The site on this DUF4754 domain-containing protein from Enterobacterales poses a mixed chemical problem. A helix and its neighbouring loops present charged, amide and aromatic side chains close together, so a binder has to cover greasy surface without stranding the polar groups beside it. All structures and binding outcomes here are computed predictions, and none is measured.

Target sequence: MSTLFIEAFNALLQRYHFAVSGGFTREEQARFTLQKGLESAVVVAYSCEDTDSAVELQKHVKELIDGNAIPQPI

Starting nanobody (VHH) sequence: EVKLVESGGGLVQPGGSLRLSCAASGFTISDYGGGWYRQTPGKQRDLVADIHTRGIAYYGDSVKGRFTISRDNTKNTVYLQMNSLKPEDTAVYYCAAINSRDWSKVYWGQGTQVTVSS

Predicted complex (target, then binder):
Amino acid sequence: MSTLFIEAFNALLQRYHFAVSGGFTREEQARFTLQKGLESAVVVAYSCEDTDSAVELQKHVKELIDGNAIPQPI
Amino acid sequence: EVKLVESGGGLVQPGGSLRLSCAASGFTISDYGGGWYRQTPGKQRDLVADIHTRGIAYYGDSVKGRFTISRDNTKNTVYLQMNSLKPEDTAVYYCAAINSRDWSKVYWGQGTQVTVSS
């Protein structure tokens, strides 16, 4: 992934962890918010013709939808 | 020994400005992501703003264009500049920090009251 999308990815993960740690949101809601943020990043990556970044982000979206573990920061 | 101490809360008139500070001790803030959340009675805490170690900032929709999160690594402090305050901004504001290497550990401050009222 290009640097712009790595930074966006890590910022979204940070937000997820803040939400879950504070007890503000059920984990499922925080997961859905993360998913929607990553979906938006996929759209931006395709709009920038950065197909490699878009494909990598879409894999993370699929992992979230499947209920798998939250990805590690890059 | 890790602590976050919020300051700068208080009473302010609508349209006014306030600057919140979050002083960190026991760790170096430059290695951490920072955030501000707020809570009103009877409601869940809401994201106000967060800032990554590399300076990328994000804002909740209700505060975009009015609030600015920043950090001063020389003072080991994260700030929230709040402008054009509205009564709806009345809440307890909480500072948070997350280790950039271990995102399972999040630290929270005690909160500071901000009241926007005539």

Numbering is sequential along each chain, not by an antibody scheme. Each mutant is built on and compared with the baseline, the best design so far.

## Mutant 1

If p.His52Asn + p.Trp103Tyr is introduced, predicted binding improves greatly. In CDR3, Trp103 lies against target Asn10, Leu13, Gln14, His17 and Pro73. Tyr103 occupies the same patch and hydrogen-bonds to the Asn10 backbone, while its own backbone bonds to target His17 and Gln72. In CDR2, Asn52 gives up the histidine's contact with target Asn10, and Ile51 and Ile56 let go of target Gln14 and Glu7, respectively.

The new hydrogen bonds plausibly outweigh these losses, though neither mutation is tested alone. Both enter the baseline.

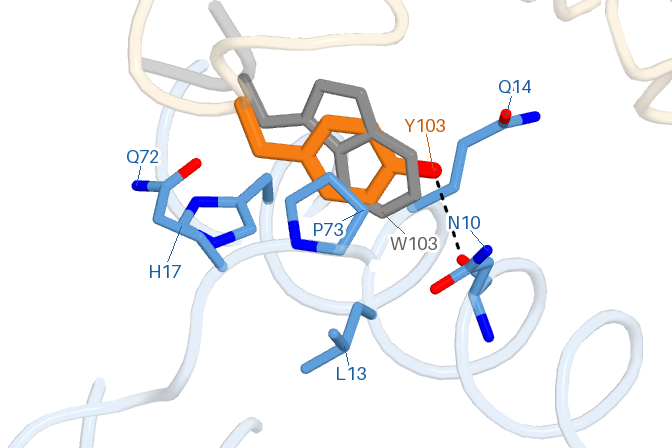
p.Trp103Tyr with target Asn10, Leu13, Gln14, His17, Gln72 and Pro73; the old side chain is gray, the new one orange and target residues blue. Each close-up shows one of several predicted models, with close polar atoms joined by dashes; the text follows the consensus of the predictions, so the two can differ.

## Mutant 2

The p.Gly33Gln + p.Asp50Arg mutant is expected to bind far less tightly than the baseline. Gly33 in CDR1 only grazes target Gln14 and Phe18, whereas Asp50 in CDR2 forms a salt bridge with target Arg15. No reliable complex emerges. Repulsion between two arginines is a likely cause, but Gln33 may share the blame.

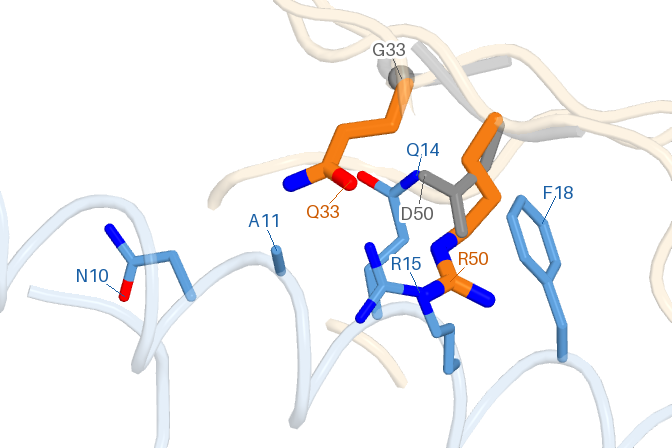
p.Gly33Gln + p.Asp50Arg overlaid on the baseline pose, near target Gln14, Arg15 and Phe18.

## Mutant 3

Swap in p.Gly33Arg and the nanobody ends up a much weaker predicted binder. A long cation replaces the glycine beside target Gln14 and Phe18, and the binder's placement becomes uncertain. The contacts do not explain the loss on this baseline.

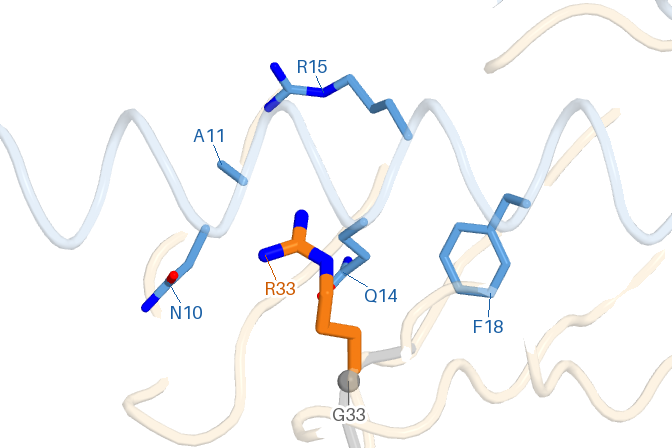
p.Gly33Arg overlaid on the baseline pose, near target Asn10, Gln14, Arg15 and Phe18.

## Mutant 4

Predicted affinity for p.Gly34Phe + p.Ile98Leu: an improvement over the baseline. Phe34 in CDR1, like the glycine, only brushes target Gln14 and Phe18. Leu98 in CDR3 keeps the isoleucine's packing against both but leaves target His17, which binder Val106 picks up.

The ring may support the binder's own fold, or leucine's different branching may fit better; the two effects cannot be separated. Both mutations are kept.

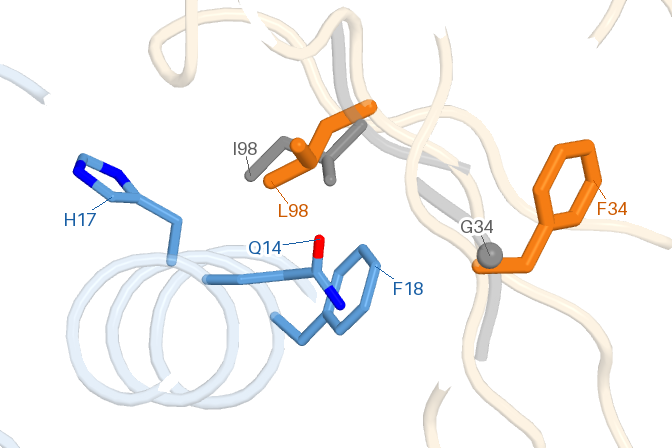
p.Gly34Phe + p.Ile98Leu with target Gln14, His17 and Phe18.

## Mutant 5

If p.Gly33Arg is made on this baseline, predicted binding improves. Where glycine hardly reaches the target, Arg33 forms a salt bridge with target Glu7, rests against Asn10 and hydrogen-bonds to Gln14. Binder Asp50 gains packing and a hydrogen bond with target Gln14, and binder Asn52 meets target Glu7, although binder Arg54 loses its salt bridge there.

Mutant 3 carries the same mutation with the opposite result. The difference is Phe34 and Leu98, which perhaps arrange the loops so that arginine reaches its partners. Arg33 is carried forward.

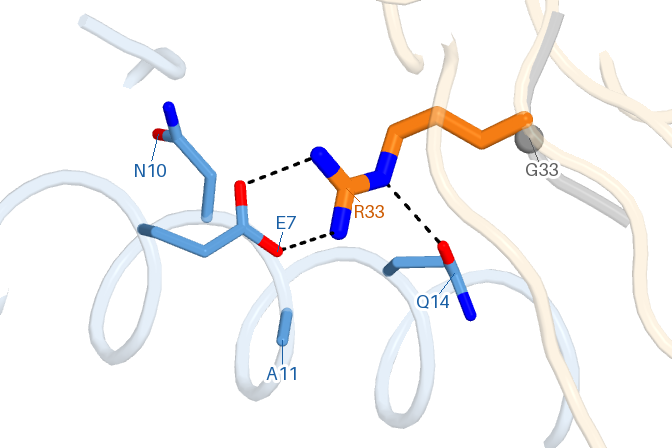
p.Gly33Arg with target Glu7, Asn10, Ala11 and Gln14.

## Mutant 6

The p.Ala97Phe mutant is predicted to bind much less tightly than the baseline. Ala97 in CDR3 makes only glancing contact with target Phe18, and the mutant finds no dependable binding position. The added ring may crowd the base of the loop.

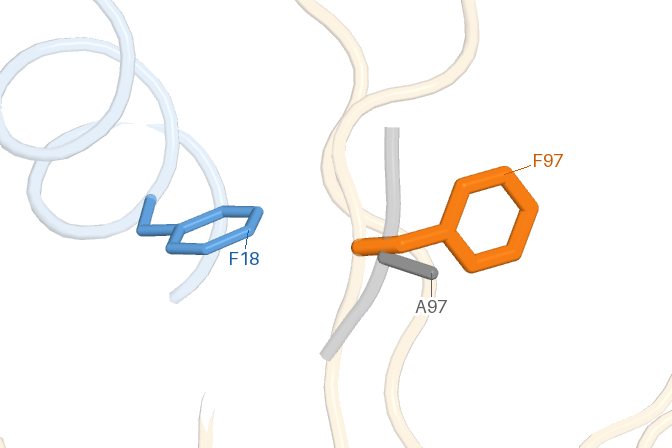
p.Ala97Phe overlaid on the baseline pose, with target Phe18.

## Mutant 7

Swap in p.Arg33Asp + p.Ala96Phe and modelled binding ends up far weaker. Arg33 engages target Glu7, Asn10 and Gln14, while Ala96 in CDR3 sits against target Phe18. The new contacts are unresolved, but aspartate could repel Glu7, and phenylalanine could overfill a space suited to a methyl group.

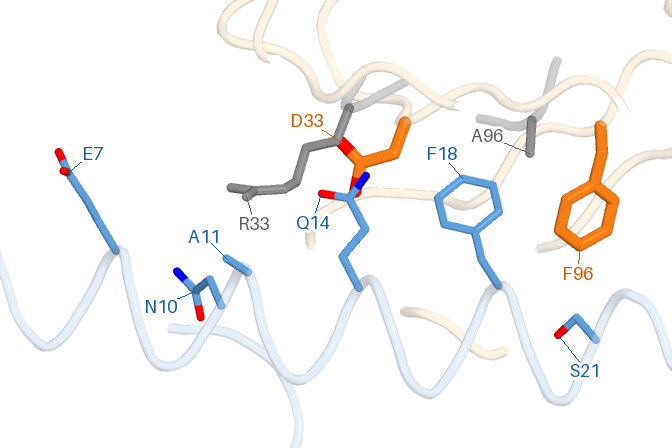
p.Arg33Asp + p.Ala96Phe with target Glu7, Asn10, Gln14, Phe18 and Ser21.

## Mutant 8

Computed affinity for p.Phe34Met + p.Ile56Ser: a steep decline from the baseline. Phe34 merely skims target Phe18, and Ile56 in CDR2 has no lasting target contact, so direct contacts do not explain why the complex becomes uncertain. Packing within the binder may suffer.

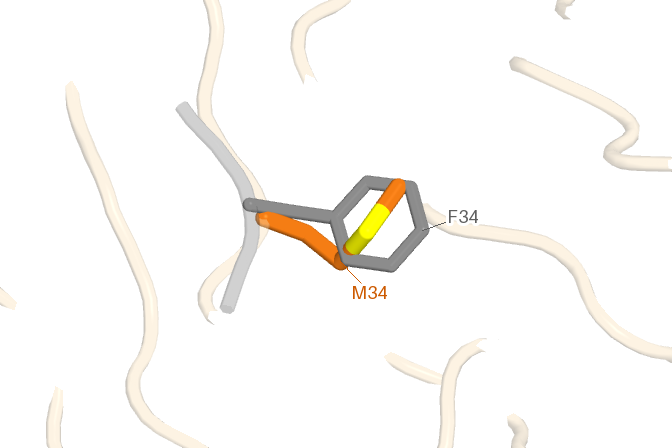
p.Phe34Met overlaid on the baseline pose, with no target residue close enough to draw.

## Mutant 9

If p.Asp50Phe + p.Arg101Lys is introduced, binding is expected to be severely compromised. Phenylalanine cannot reproduce Asp50's hydrogen bond to target Gln14 or its salt bridge with target Arg15, and no convincing interface forms. Lys101 preserves the charge of a CDR3 residue that scarcely meets target Pro73, making position 50 the likelier, though unproven, cause.

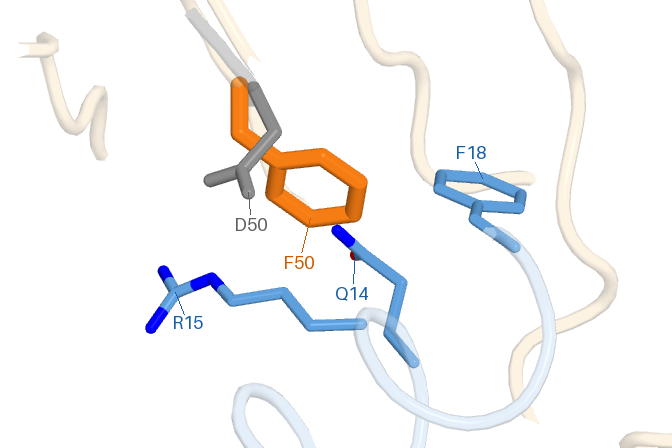
p.Asp50Phe overlaid on the baseline pose, with target Gln14, Arg15 and Phe18.

## Mutant 10

The p.Asn52Lys mutant is expected to hold the target far less tightly than the baseline. Asn52 lies against target Glu7, so lysine might seem to offer a salt bridge, yet the mutant has no well-defined bound position. Another long cation may be hard to accommodate near binder Arg33 and Arg54.

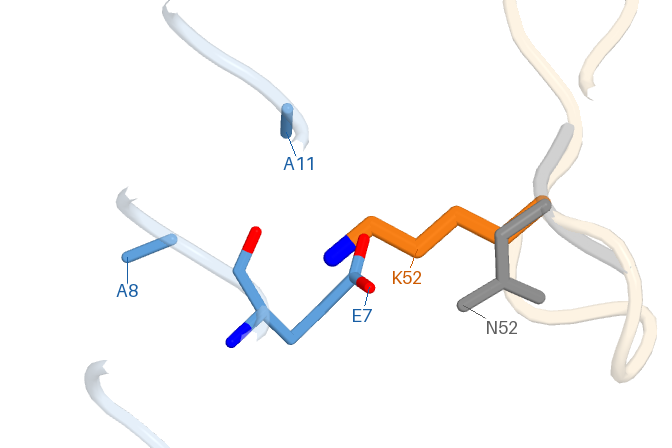
p.Asn52Lys overlaid on the baseline pose, with target Glu7, Ala8 and Ala11.

## Mutant 11

Swap in p.Arg33Tyr + p.Val106Leu and the result is a much weaker predicted binder. Tyrosine lacks the charge that pairs Arg33 with target Glu7, and leucine enlarges a CDR3 side chain nestled against target His17, Phe18 and Ser21. Either could account for the absence of a trustworthy complex.

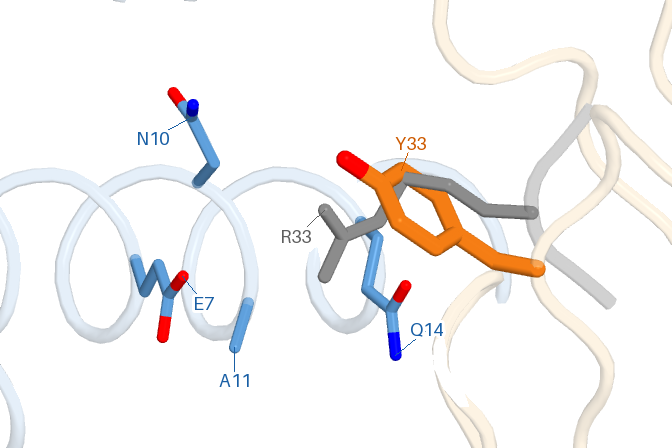
p.Arg33Tyr with target Glu7, Asn10, Ala11 and Gln14.

## Mutant 12

Predicted affinity for p.Phe34Leu + p.Ala96Ile: a large drop from the baseline. Ala96 packs directly against target Phe18, which Phe34 only brushes, and the mutant cannot be placed reliably. Isoleucine may push the target ring away, while Leu34 may offer less internal support.

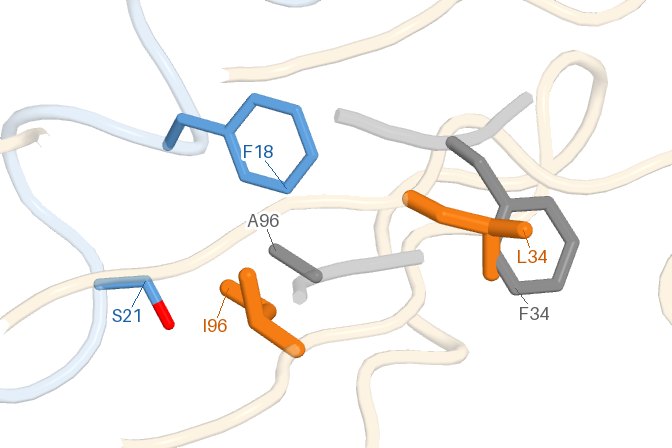
p.Phe34Leu + p.Ala96Ile with target Phe18 and Ser21.

## Mutant 13

If p.Tyr103Asp is made, modelled binding is badly compromised. Tyr103 hydrogen-bonds to the target's Asn10 backbone and spreads over Leu13, Gln14, His17 and Pro73. With aspartate, no clear binding mode remains, probably because a short, charged side chain cannot cover this partly hydrophobic patch.

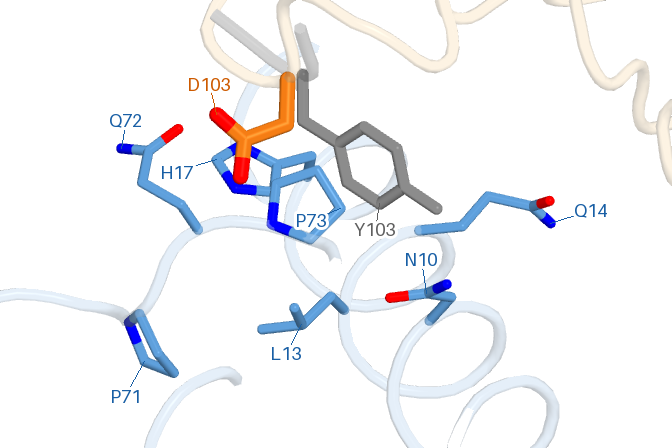
p.Tyr103Asp overlaid on the baseline pose, near target Asn10, Leu13, Gln14, His17 and Pro73.

## Mutant 14

The p.Ala97Met + p.Tyr103Leu mutant is predicted to bind far more loosely than the baseline. Leu103 stays hydrophobic but lacks the flat ring and hydroxyl that tyrosine brings to target Asn10, Leu13 and His17. Met97 adds bulk where alanine just reaches target Phe18. The bound arrangement is uncertain, and either mutation may be responsible.

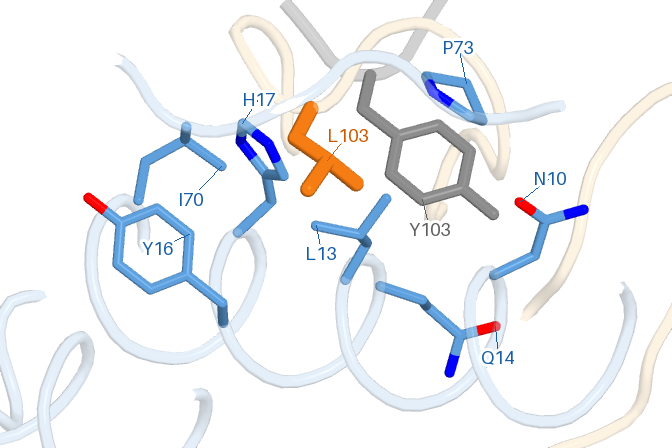
p.Tyr103Leu overlaid on the baseline pose, near target Asn10, Leu13, His17 and Pro73.

## Mutant 15

Swap in p.Ala97Trp and computed binding ends up far weaker. Alanine's marginal contact with target Phe18 gives way to an unresolved interface. Together with mutant 6, this suggests that position 97 has no room for an aromatic ring.

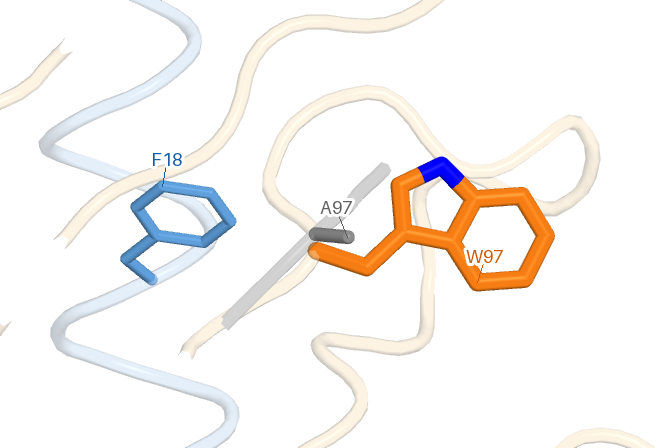
p.Ala97Trp overlaid on the baseline pose, with target Phe18.

## Mutant 16

Expected affinity for p.Val106Leu: a sharp decline from the baseline. Valine fits against target His17, Phe18 and Ser21, whereas the leucine mutant yields no credible complex. Both are hydrophobic, so length and branching probably matter. This mutation alone could account for mutant 11, leaving the effect of Tyr33 unknown.

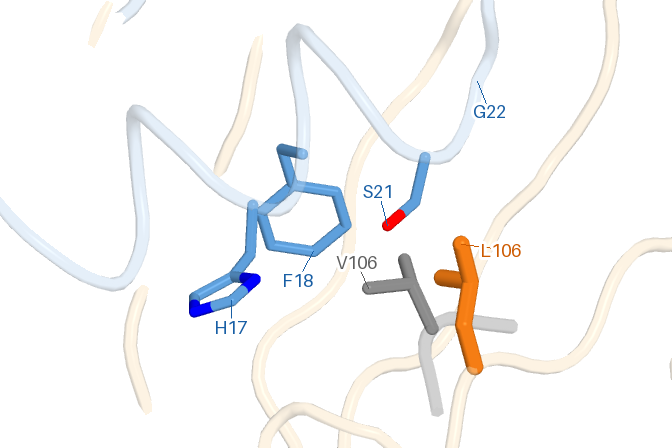
p.Val106Leu with target His17, Phe18, Ser21 and Gly22.

## Mutant 17

If p.Phe34Met + p.Asn99Asp is introduced, predicted binding falls heavily. Phe34 hardly meets target Phe18 and Asn99 in CDR3 has no consistent target partner, so contacts leave the loss of a defined complex unexplained. Every replacement of Phe34 fares poorly, but each comes with a second mutation.

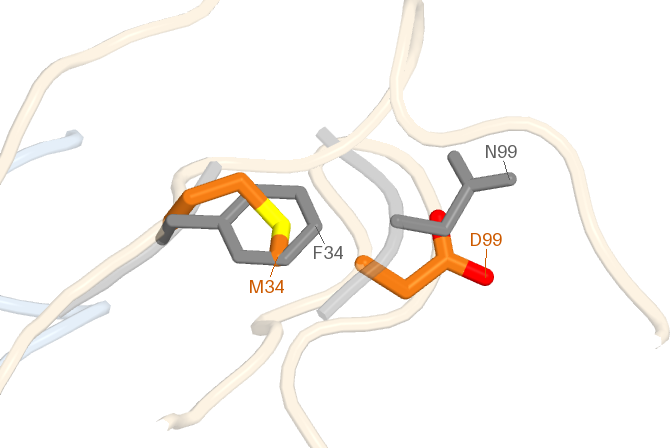
p.Phe34Met + p.Asn99Asp overlaid on the baseline pose, with no target residue close enough to draw.

## The design and its site

The best design overall is mutant 5, which carries p.Gly33Arg + p.Gly34Phe + p.His52Asn + p.Ile98Leu + p.Trp103Tyr and is predicted to bind far better than the start.

Its sequence: EVKLVESGGGLVQPGGSLRLSCAASGFTISDYRFGWYRQTPGKQRDLVADINTRGIAYYGDSVKGRFTISRDNTKNTVYLQMNSLKPEDTAVYYCAALNSRDYSKVYWGQGTQVTVSS

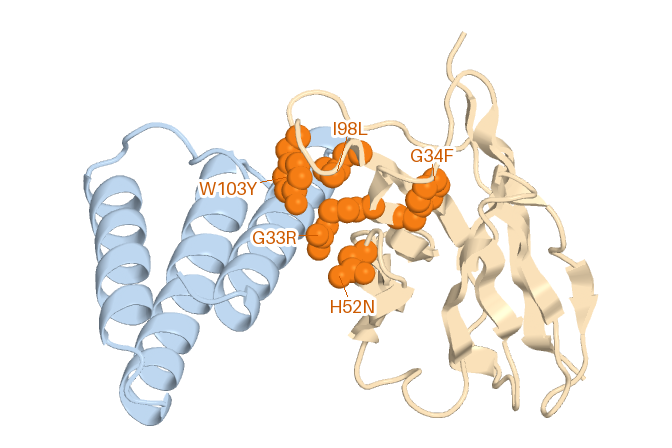
The whole final complex, with the target pale blue, the binder pale orange and side chains that differ from the start as orange spheres.

On the polar part of the helix, the predictions favor complementary charges: binder Arg33 for target Glu7 and binder Asp50 for target Arg15, both also hydrogen-bonding to target Gln14. Arg33 helps only in the background containing Phe34 and Leu98. At binder position 103, they favor a ring that can also hydrogen-bond, as tyrosine does.

Around target Phe18, they favor closely fitted aliphatic side chains: binder Ala96, Leu98 and Val106. Framework Tyr37, Gln44, Arg45 and Trp108 surround target Phe24, and binder Leu47 and Tyr58 contact target Arg15, though none of these is varied.

The predictions argue against reversing the paired charges, placing lysine at binder position 52, removing the rings at 34 or 103, and enlarging 96, 97 or 106. That advice is firmest at 52, 97, 103 and 106, where single mutations isolate the effect.